Nanobody variants against an actinomycete muconolactone isomerase domain-containing protein

Target sequence: MSPTRNTAATPTFMVFATLRDDTDFAEFAALREDEQKQLEVLRSEGRIGAHYVSPARRATFLEIVADDEAQVAETLATLPFARFFDADVYPTTPPDPAEVAHRARS

Starting nanobody, numbered sequentially rather than by an antibody scheme: EVQLVESGGGLVQPGGSLTLSCAASGFTISDKILAWYRQAPGKKRELVAGVSSEGTTQYMDSVKGRFTISRDNAKNSVYLQMNSLRAEDTAVYYCAALEFYVSGKLYWGQGTLVTVSS

Here is the predicted structure of the unmutated complex.
């Protein structure tokens, strides 16, 4: 459904992604630089934001700025590492700007 | 300073065994993927074995059943036990530590030479 009027100022989504048990470490290592470059492109375009890592759980949390979940999926598909992770996408309510500014400084 | 230092390389006869050790300093290995790579003259560097922070291991096909990677987070070290060595295992072996997420650092050692020759 295409909205005729967008009321959201900065739609955001949290992607919870876990590294698959069958991940090939050789491919993971070989694609690392390409993944890093693509993430830098996405960040420079304002399409990704905060990210958190949980190494003990082999998990990442990546904030994506997008109009809808279809655009989130398109963004994720550009990442070489997409095939190594199982991802769940959650629409999020934007945090308090003061709280965001404080955490970005820390 | 941040370092990975390999040791244990040397000359060994076919069918012999060696244990490679790699000690990290200046950072902790507990949340990293640890790996051994090797490079023979004129060949590309290849992943030999890897171990995740959770202990899941992977090996290249030609070394499965002969090589064992292990990690000791308390000693900040990773090991490669190499058994039933063959001439094609001759290479410089490099220890590597990879951040779980790509934005992190990739650390390399200077290498230790393993020569398998009669």
């Amino acid at each position: 459904m295409s909205p005729t009027r967008n009321t959201a100022a900065t739609p955001t989504f949290m992607v919870f992604a876990t590294l698959r048990d069958d991940t090939d470490f050789a491919e993971f290592a070989a694609l690392r630089e390409d993944e890093q470059k693509q993430l830098e492109v996405l960040r420079s375009e304002g399409r990704i934001g905060a990210h958190y890592v949980s190494p003990a759980r082999r998990a990442t949390f990546l904030e994506i700025v997008a109009d809808d979940e279809a655009q989130v999926a398109e963004t994720l598909a550009t990442l070489p590492f997409a095939r190594f992770f199982d991802a769940d996408v959650y629409p999020t309510t934007p945090p308090d700007p003061a709280e965001v500014a404080h955490r970005a400084r820390s | 300073e941040v370092q990975l230092v390999e040791s244990g390389g040397g000359l060994v006869q076919p069918g012999g065994s060696l244990t490679l050790s790699c000690a990290a300093s200046g950072f902790t290995i507990s949340d990293k993927i640890l790996a051994w790579y090797r490079q023979a003259p004129g060949k590309k560097r290849e992943l030999v074995a890897g171990v995740s922070s959770e202990g899941t291991t992977q090996y290249m096909d030609s070394v499965k059943g002969r090589f064992t990677i292990s990690r000791d987070n308390a000693k900040n070290s990773v090991y490669l036990q190499m058994n039933s060595l063959r001439a094609e295992d001759t290479a410089v072996y490099y220890c590597a530590a990879l951040e779980f997420y790509v934005s992190g650092k990739l650390y390399w050692g200077q290498g230790t030479l393993v020569t398998v020759s009669s």

Every structure and every effect on binding described here is a computed prediction, not a measurement.

1. The first change is I33E in CDR1, where the binder's Ile33 rests against target Phe28. It likely makes the nanobody a looser binder than its parent, the starting design. The variant has no reliable pose, but a carboxylate is presumably a poor substitute for a hydrocarbon side chain beside an aromatic ring.

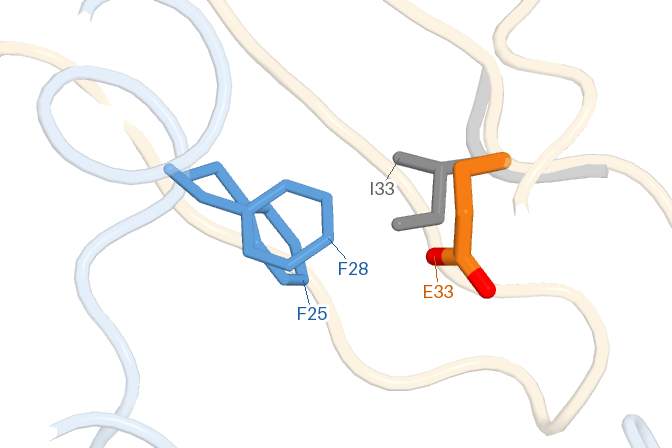
I33E overlaid on the parent's pose near target Phe25 and Phe28, with the old side chain gray, the new one orange and target residues blue. These views use one predicted model apiece and draw its polar contacts as dashes; the text counts only contacts that most of the models share.

2. E54D shortens a CDR2 glutamate lying against target Arg58, and L106I alters a CDR3 leucine that grazes target Arg32. In predicted binding, the variant underperforms the parent. Its placement is uncertain. Aspartate may reach the arginine less easily, though either change could be responsible.

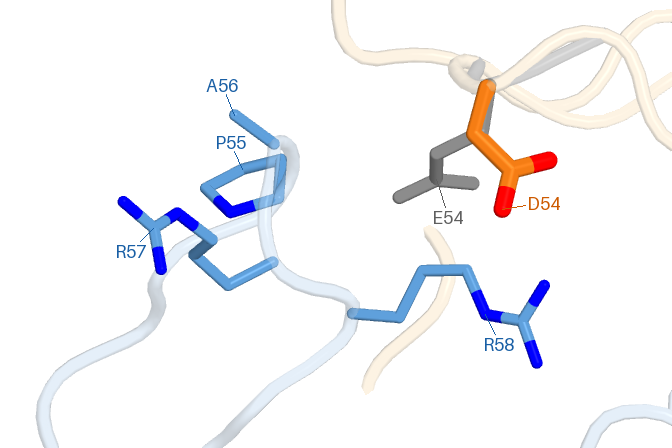
E54D overlaid on the parent's pose, with target Pro55, Ala56, Arg57 and Arg58.

3. G50S and T56N alter CDR2 residues that just brush target Phe25, while V102T replaces a CDR3 valine nestled among target Arg32, Glu35, Gln36, Leu39 and Phe81. Grafting these onto the parent greatly loosens its predicted grip, and no dependable pose emerges. I suspect the hydroxyl introduced at the well-surrounded valine, but the trial does not isolate it.

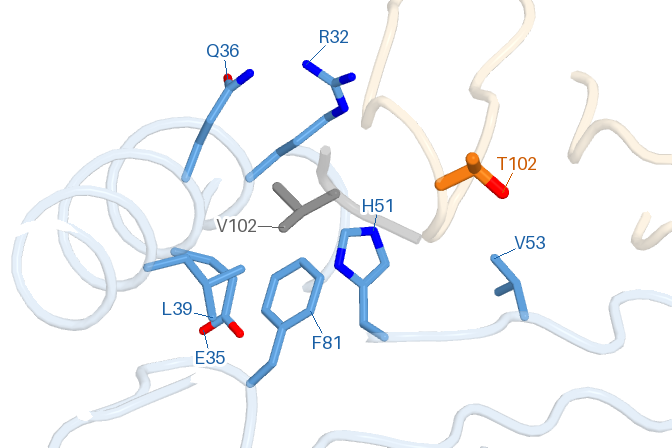
V102T in the parent's pose, among target Arg32, Glu35, Gln36, Leu39 and Phe81.

4. E54H, L98I and Y101K come together. Binder Glu54 contacts target Arg58; in CDR3, Leu98 skims target Ala29 and Arg32, and Tyr101 leans on target Val53. The set likely makes a far looser binder than the parent. The new contacts cannot be trusted, but removing an acid and adding a lysine near an arginine-bearing surface is plausibly unfavorable.

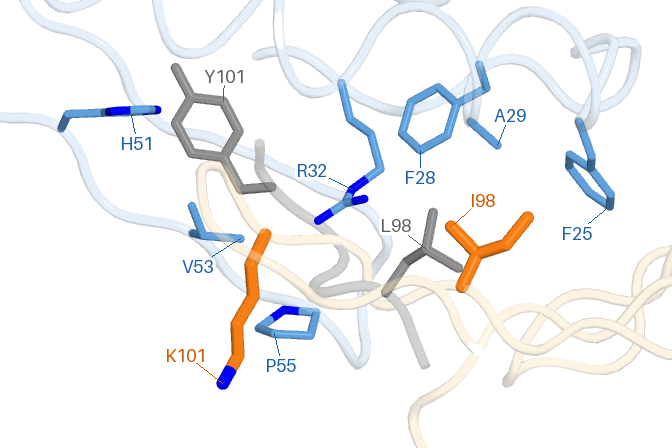
Y101K and L98I, with target Ala29, Arg32, Val53 and Pro55.

5. S53P changes a CDR2 serine with no consistent target contact. F100E replaces a CDR3 ring surrounded by target Leu19, Val53, Pro55, Arg58, Ala59 and Phe85. The variant's modelled binding outperforms the parent's, and it becomes the new parent. Glu100 still touches target Leu19 and forms a salt bridge with Arg58. Binder Val102 trades target Glu35 and Phe81 for Thr60 and Phe85, gaining a backbone hydrogen bond to Thr60. The charge pair and reseated valine may repay the lost aromatic packing, and proline may also stiffen CDR2.

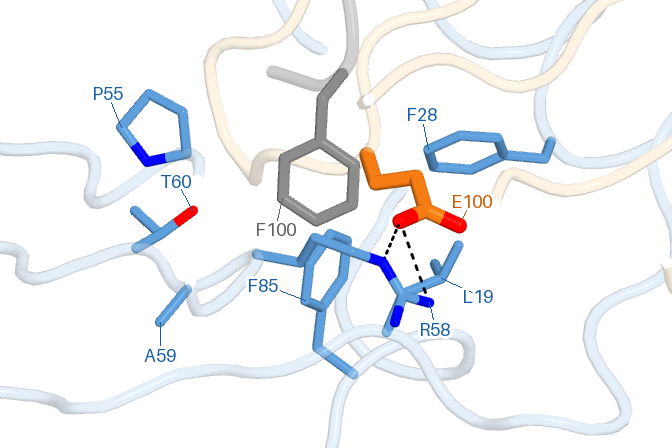
F100E, with target Leu19, Arg58, Thr60 and Phe85.

6. E99D and V102A both shorten CDR3 side chains. Binder Glu99 makes a backbone hydrogen bond to target Arg32, and Val102 sits against target Thr60 and Phe85. Adding the pair to the parent sharply weakens its computed hold, leaving no credible pose. Alanine would fill less of the valine's space, and aspartate could disturb the loop's shape.

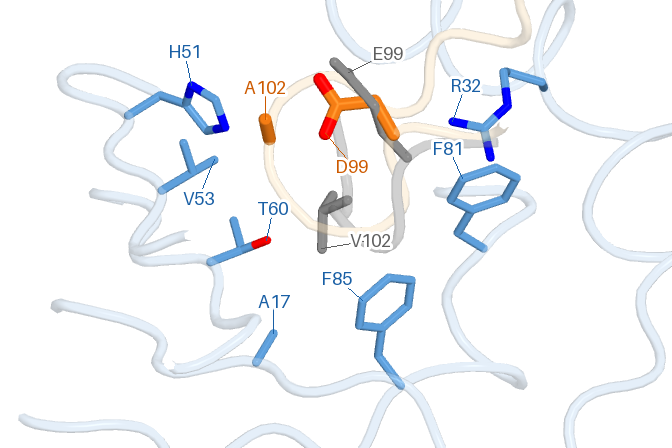
V102A and E99D overlaid on the parent's pose, with target Arg32, Thr60 and Phe85.

7. G104F puts a ring on a CDR3 glycine whose backbone hydrogen-bonds to target Arg32 and Gln36. This likely makes the binder much looser than the parent. The variant cannot be placed with confidence. With the loop seated as it is in this parent, close to the target helix, there may be little room for a side chain.

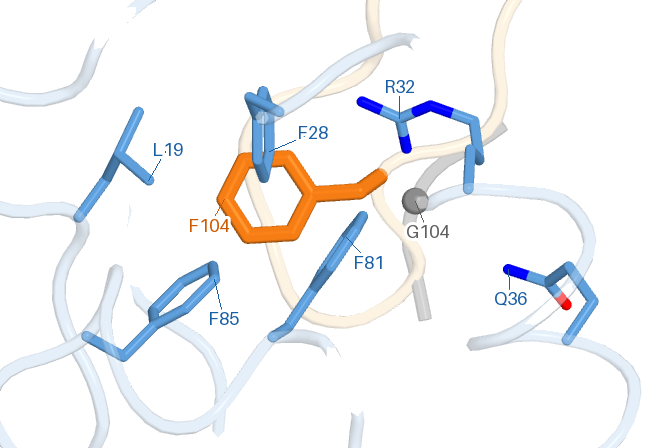
G104F in the parent's pose, near target Phe28, Arg32, Gln36 and Phe81.

8. E99R reverses the charge of the residue whose backbone bonds to target Arg32, and Y101G removes the ring touching target Val53. Predicted binding falls far short of the parent's, with no settled pose. Repulsion between arginines, lost packing and a floppier CDR3 are all possible causes.

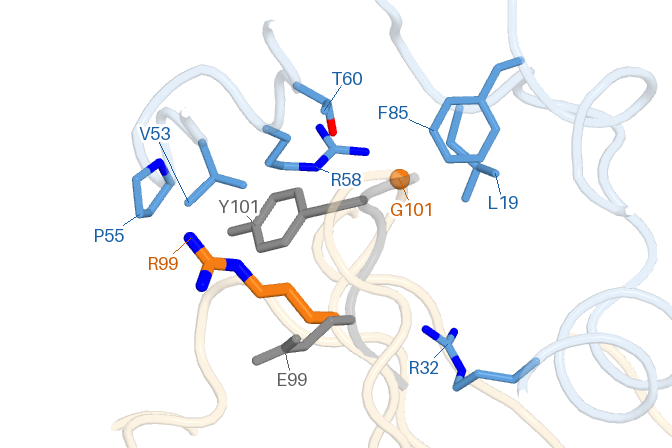
Y101G and E99R overlaid on the parent's pose, with target Arg32, Val53 and Pro55.

9. D31F replaces a CDR1 aspartate that lies against target Pro55. Grafting it onto the parent improves the predicted grip, and the change is carried forward. Phe31 keeps that contact and extends to target Ala56. These nonpolar loop side chains offer a carboxylate no partner, so a ring probably suits them better.

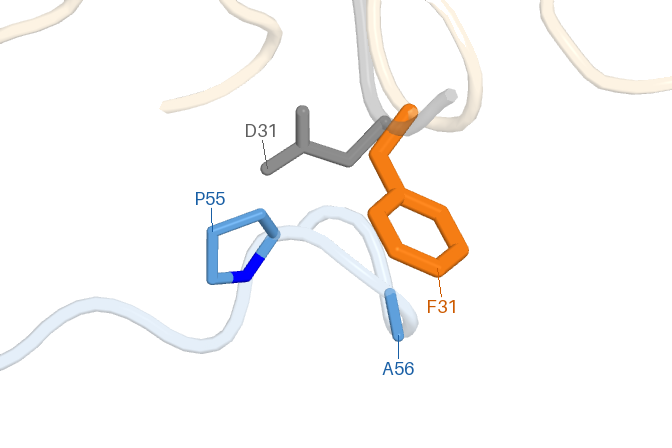
D31F beside target Pro55 and Ala56.

10. Next are G50Y, E54A and S103Q. Binder Gly50 grazes target Phe25, Glu54 now forms a salt bridge with target Arg58, and Ser103 hydrogen-bonds to target His51 and, through the backbone, Gln36. Together they likely give a far looser binder than the parent. With no trustworthy pose, I can only suggest that lost polar bonds or crowding by the tyrosine are to blame.

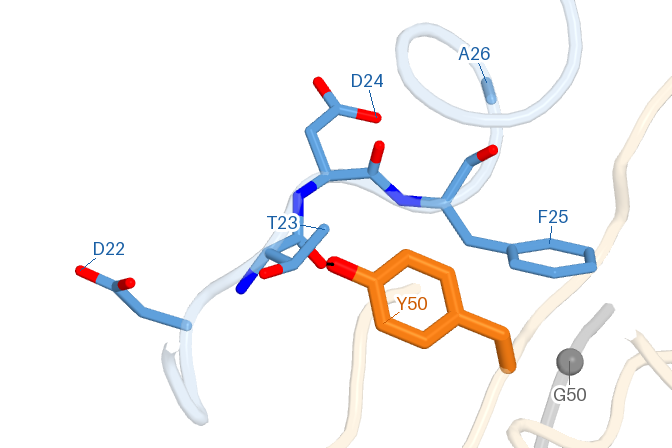
G50Y beside the target stretch from Asp22 to Ala26.

11. E100F restores the starting ring in place of a glutamate that touches target Leu19 and pairs with Arg58. The variant underperforms the parent in computed binding. Phe100 meets target Ser54, Pro55, Arg58, Ala59 and Phe85, but the salt bridge goes, and binder Val102 loses its bond to target Thr60 and its contact with Phe85. In this setting, glutamate seems to support the better loop arrangement.

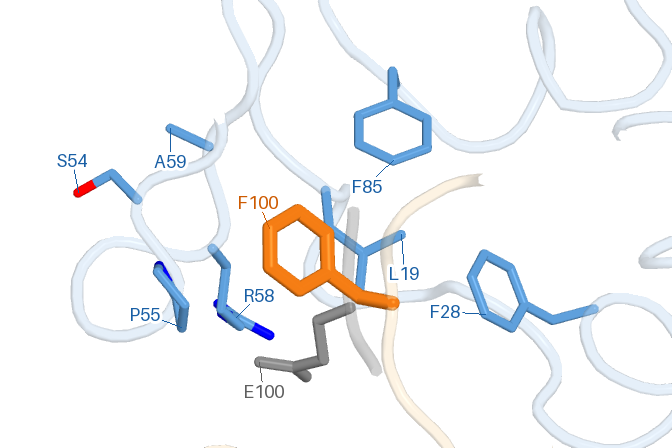
E100F, with target Leu19, Pro55, Arg58 and Phe85.

12. I33L, E100F and G104F are combined. In the parent, Ile33 touches target Phe25 and Phe28, Glu100 pairs with target Arg58, and the Gly104 backbone bonds to target Arg32 and Gln36. The combination improves the modelled grip and becomes the parent. The pose shifts: Leu33 lies against target Phe25 and Arg58, Phe104 against target Phe28 and Phe81, and Phe100 among target Leu19, Phe28, Val53, Pro55, Arg58, Ala59, Thr60 and Phe85. Binder Ala35 reaches target Phe25, and framework Tyr37 hydrogen-bonds to target Asp24 and the Phe25 backbone. In exchange, binder Phe31 leaves target Pro55, and binder Leu47 leaves target Phe25 and Ala26. Each phenylalanine change was unfavorable alone, so the gain probably reflects cooperation in a new seating, with both rings sharing target Phe28.

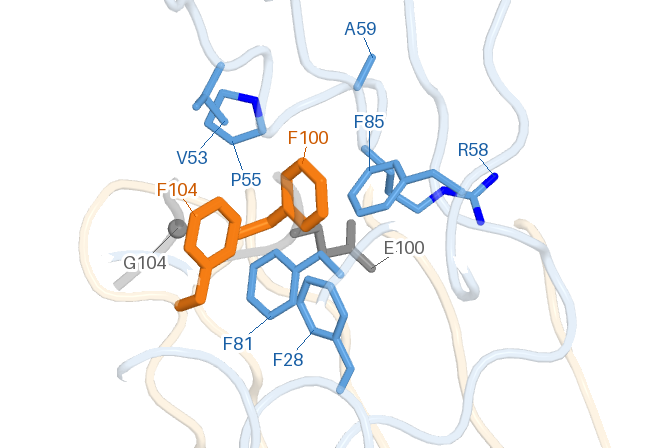
E100F and G104F, with target Phe28, Val53, Arg58, Phe81 and Phe85.

13. F104A removes the ring contacting target Phe28 and Phe81, while L106W enlarges a leucine now resting on target Phe25, Ala26 and Ala29. The result is likely a much looser binder than the parent, and its pose is unresolved. Alanine may leave a cavity, while tryptophan may be too large to lie against the helix.

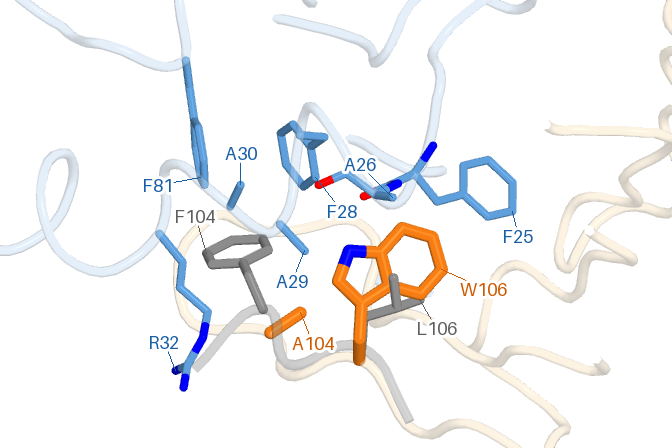
F104A and L106W in the parent's pose, with target Phe25, Phe28, Ala29 and Phe81.

14. F104Y adds a hydroxyl to that same ring beside target Phe28 and Phe81. In predicted binding, the variant underperforms the parent. Tyr104 keeps both partners, adds target Arg32, Glu35 and Gln36, and makes a backbone hydrogen bond to Arg32; binder Phe31 regains target Pro55. These contacts do not explain the loss, although partly burying a hydroxyl could be costly.

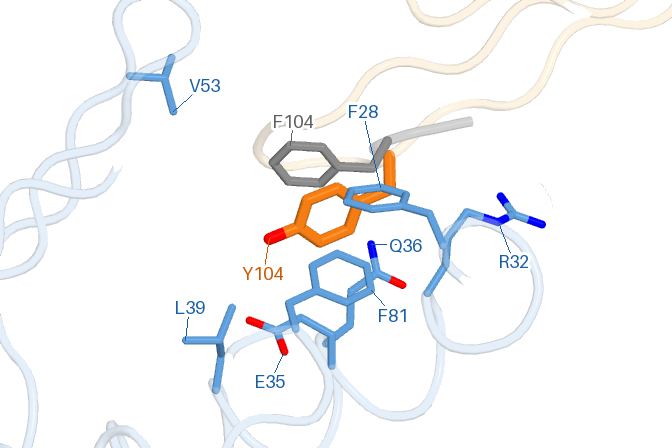
F104Y among target Phe28, Arg32, Glu35, Gln36 and Phe81.

15. T56D alters a threonine at the fringe of target Asp21 and Arg58, and L106K replaces the leucine on target Phe25, Ala26 and Ala29. Putting both into the parent greatly loosens its expected grip, with no reliable pose. Lysine would bring a charge to a nonpolar patch, and the new aspartate might repel target Asp21.

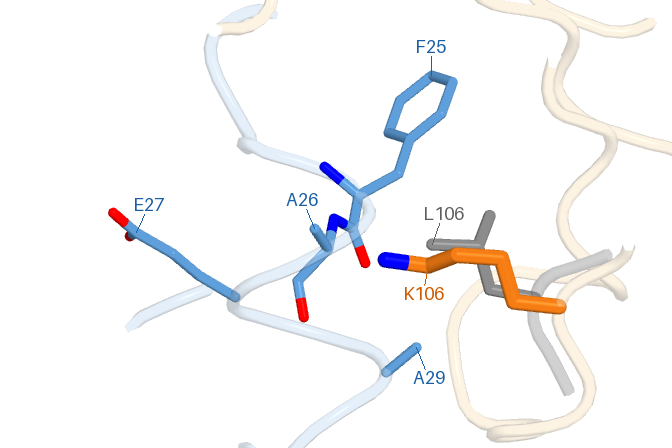
L106K overlaid on the parent's pose, with target Phe25, Ala26, Glu27 and Ala29.

16. A35I, S52Y and P53Y all add bulk. Binder Ala35 touches target Phe25, Ser52 touches target Arg58, and Pro53 meets target Ala56 and Arg58. They likely make the binder far looser than the parent. Tyr52 keeps its arginine contact and bonds to the backbone of target Pro55, but Ile35 only grazes target Ala29 and Tyr53 finds no lasting partner. The pose moves, and binder Tyr37 loses its hydrogen bonds to target Asp24 and Phe25. The added bulk probably prevents the parent's close approach.

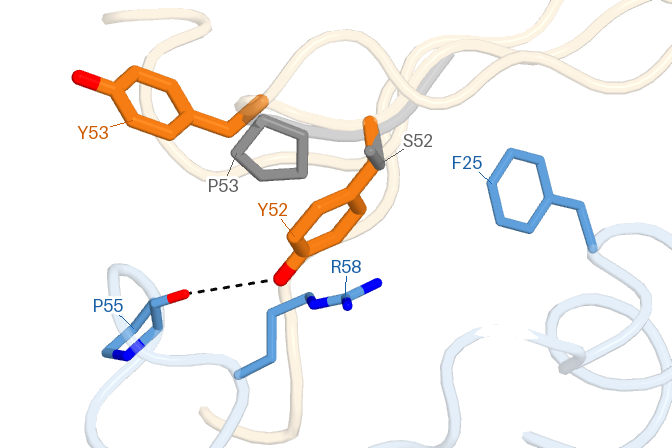
S52Y and P53Y, with the parent overlaid on the new pose near target Phe25, Pro55 and Arg58.

17. L98M changes a leucine against target Phe25 and Phe28, and F100L shrinks the ring in the pocket that includes target Leu19, Val53 and Phe85. Modelled binding falls below the parent's. In a shifted pose, Met98 meets target Phe28, Ala29 and Arg32, while Leu100 retains only target Leu19 and Phe28. Binder Tyr37 also loses its bond to target Asp24. Leucine seems to underfill the pocket, though methionine may share the blame.

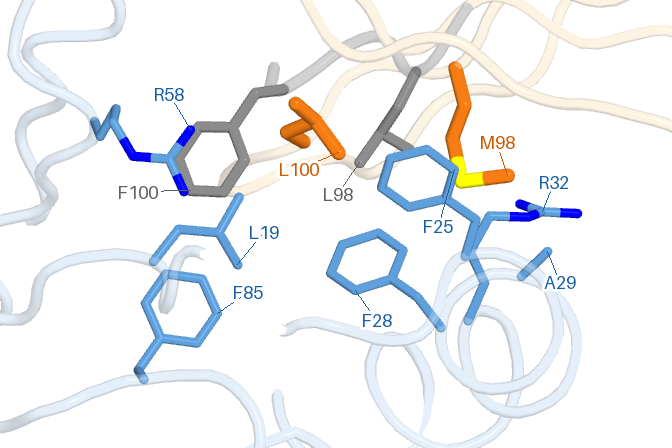
F100L and L98M, with target Leu19, Phe25, Phe28, Arg32 and Phe85.

18. A35L enlarges the alanine on target Phe25, and S52G removes the side chain next to target Arg58. Grafting them onto the parent markedly weakens its predicted hold. Both new residues only skim target Phe25, with Leu35 also brushing Ala29. As the pose shifts, binder Leu33 leaves target Arg58, and binder Tyr37 again loses its bonds to target Asp24 and Phe25. The resemblance to trial 16 suggests that position 35 needs to stay small, although neither trial tests it alone.

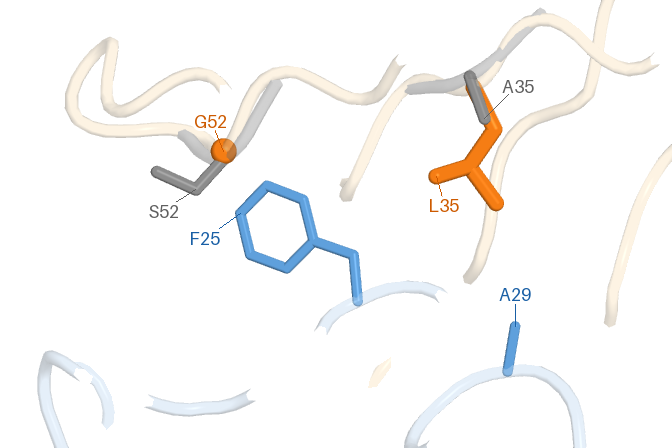
A35L and S52G, with the parent overlaid on the new pose near target Phe25 and Ala29.

19. L33I, S52E and S103D are made together. Binder Leu33 contacts target Phe25 and Arg58, Ser52 touches the same arginine, and Ser103 makes a backbone hydrogen bond to target Arg32. The set likely gives a looser binder than the parent. Those contacts survive, and Glu52 adds a salt bridge to target Arg58. Binder Leu47 and Gln58 gain target Phe25, but binder Pro53, Phe100 and Leu106 lose target Arg58, Pro55 and Phe25, respectively. The disturbed packing may outweigh the extra charge pair.

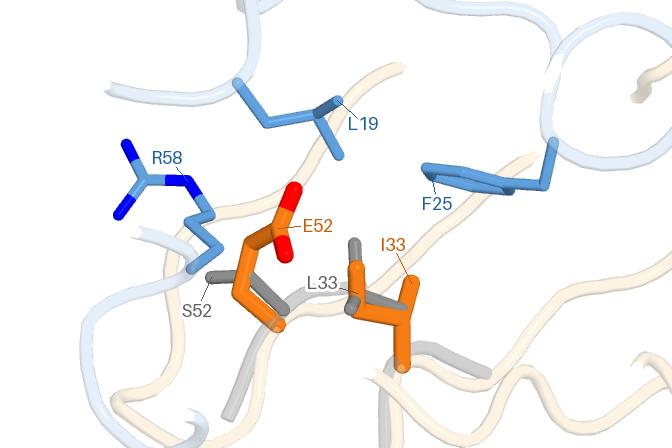
L33I and S52E, with target Leu19, Phe25 and Arg58.

The best design is the variant from trial 12, which is predicted to bind far better than the start. It differs by D31F, I33L, S53P and G104F, with position 100 back at phenylalanine.

Final sequence: EVQLVESGGGLVQPGGSLTLSCAASGFTISFKLLAWYRQAPGKKRELVAGVSPEGTTQYMDSVKGRFTISRDNAKNSVYLQMNSLRAEDTAVYYCAALEFYVSFKLYWGQGTLVTVSS

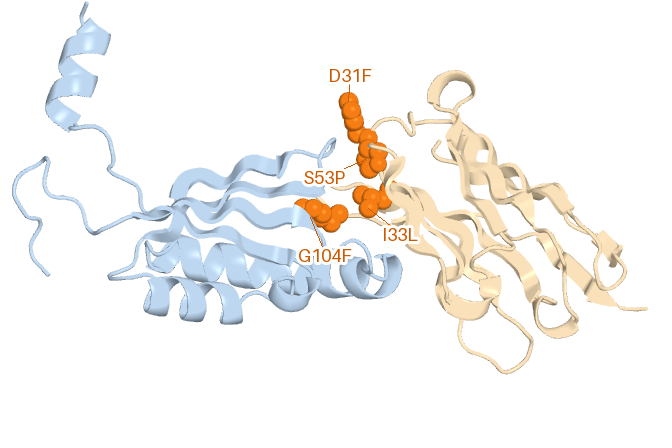
The final complex, with the target pale blue, the binder pale orange and side chains that differ from the start as orange spheres.

Against this target, the predictions favor a nonpolar CDR3 core. Binder Phe100 fills the pocket around target Leu19, Val53 and Phe85, Phe104 lies against target Phe28 and Phe81, and Leu98 and Leu106 cover the helix bearing target Phe25. The two rings are favored together, alongside Leu33; with Ile33 and Gly104, glutamate does better at 100. Around the core, the preferred binder has Phe31 by target Ala56, Tyr101 by target Val53, a small Ala35 on target Phe25, and Tyr37 hydrogen-bonding to target Asp24 and the adjacent backbone. Its Leu33, Ser52, Pro53 and acidic Glu54 gather around target Arg58.

The predictions disfavor glutamate at binder position 33 and tyrosine in place of Phe104. Less certainly, because these changes came in groups, they also disfavor bulk at 35, lysine or tryptophan at 106, leucine at 100, and trimming or adding polarity to 101 and 102. They reward side chains that fit the pose as a whole, and an extra hydrogen bond or salt bridge does not by itself ensure a gain.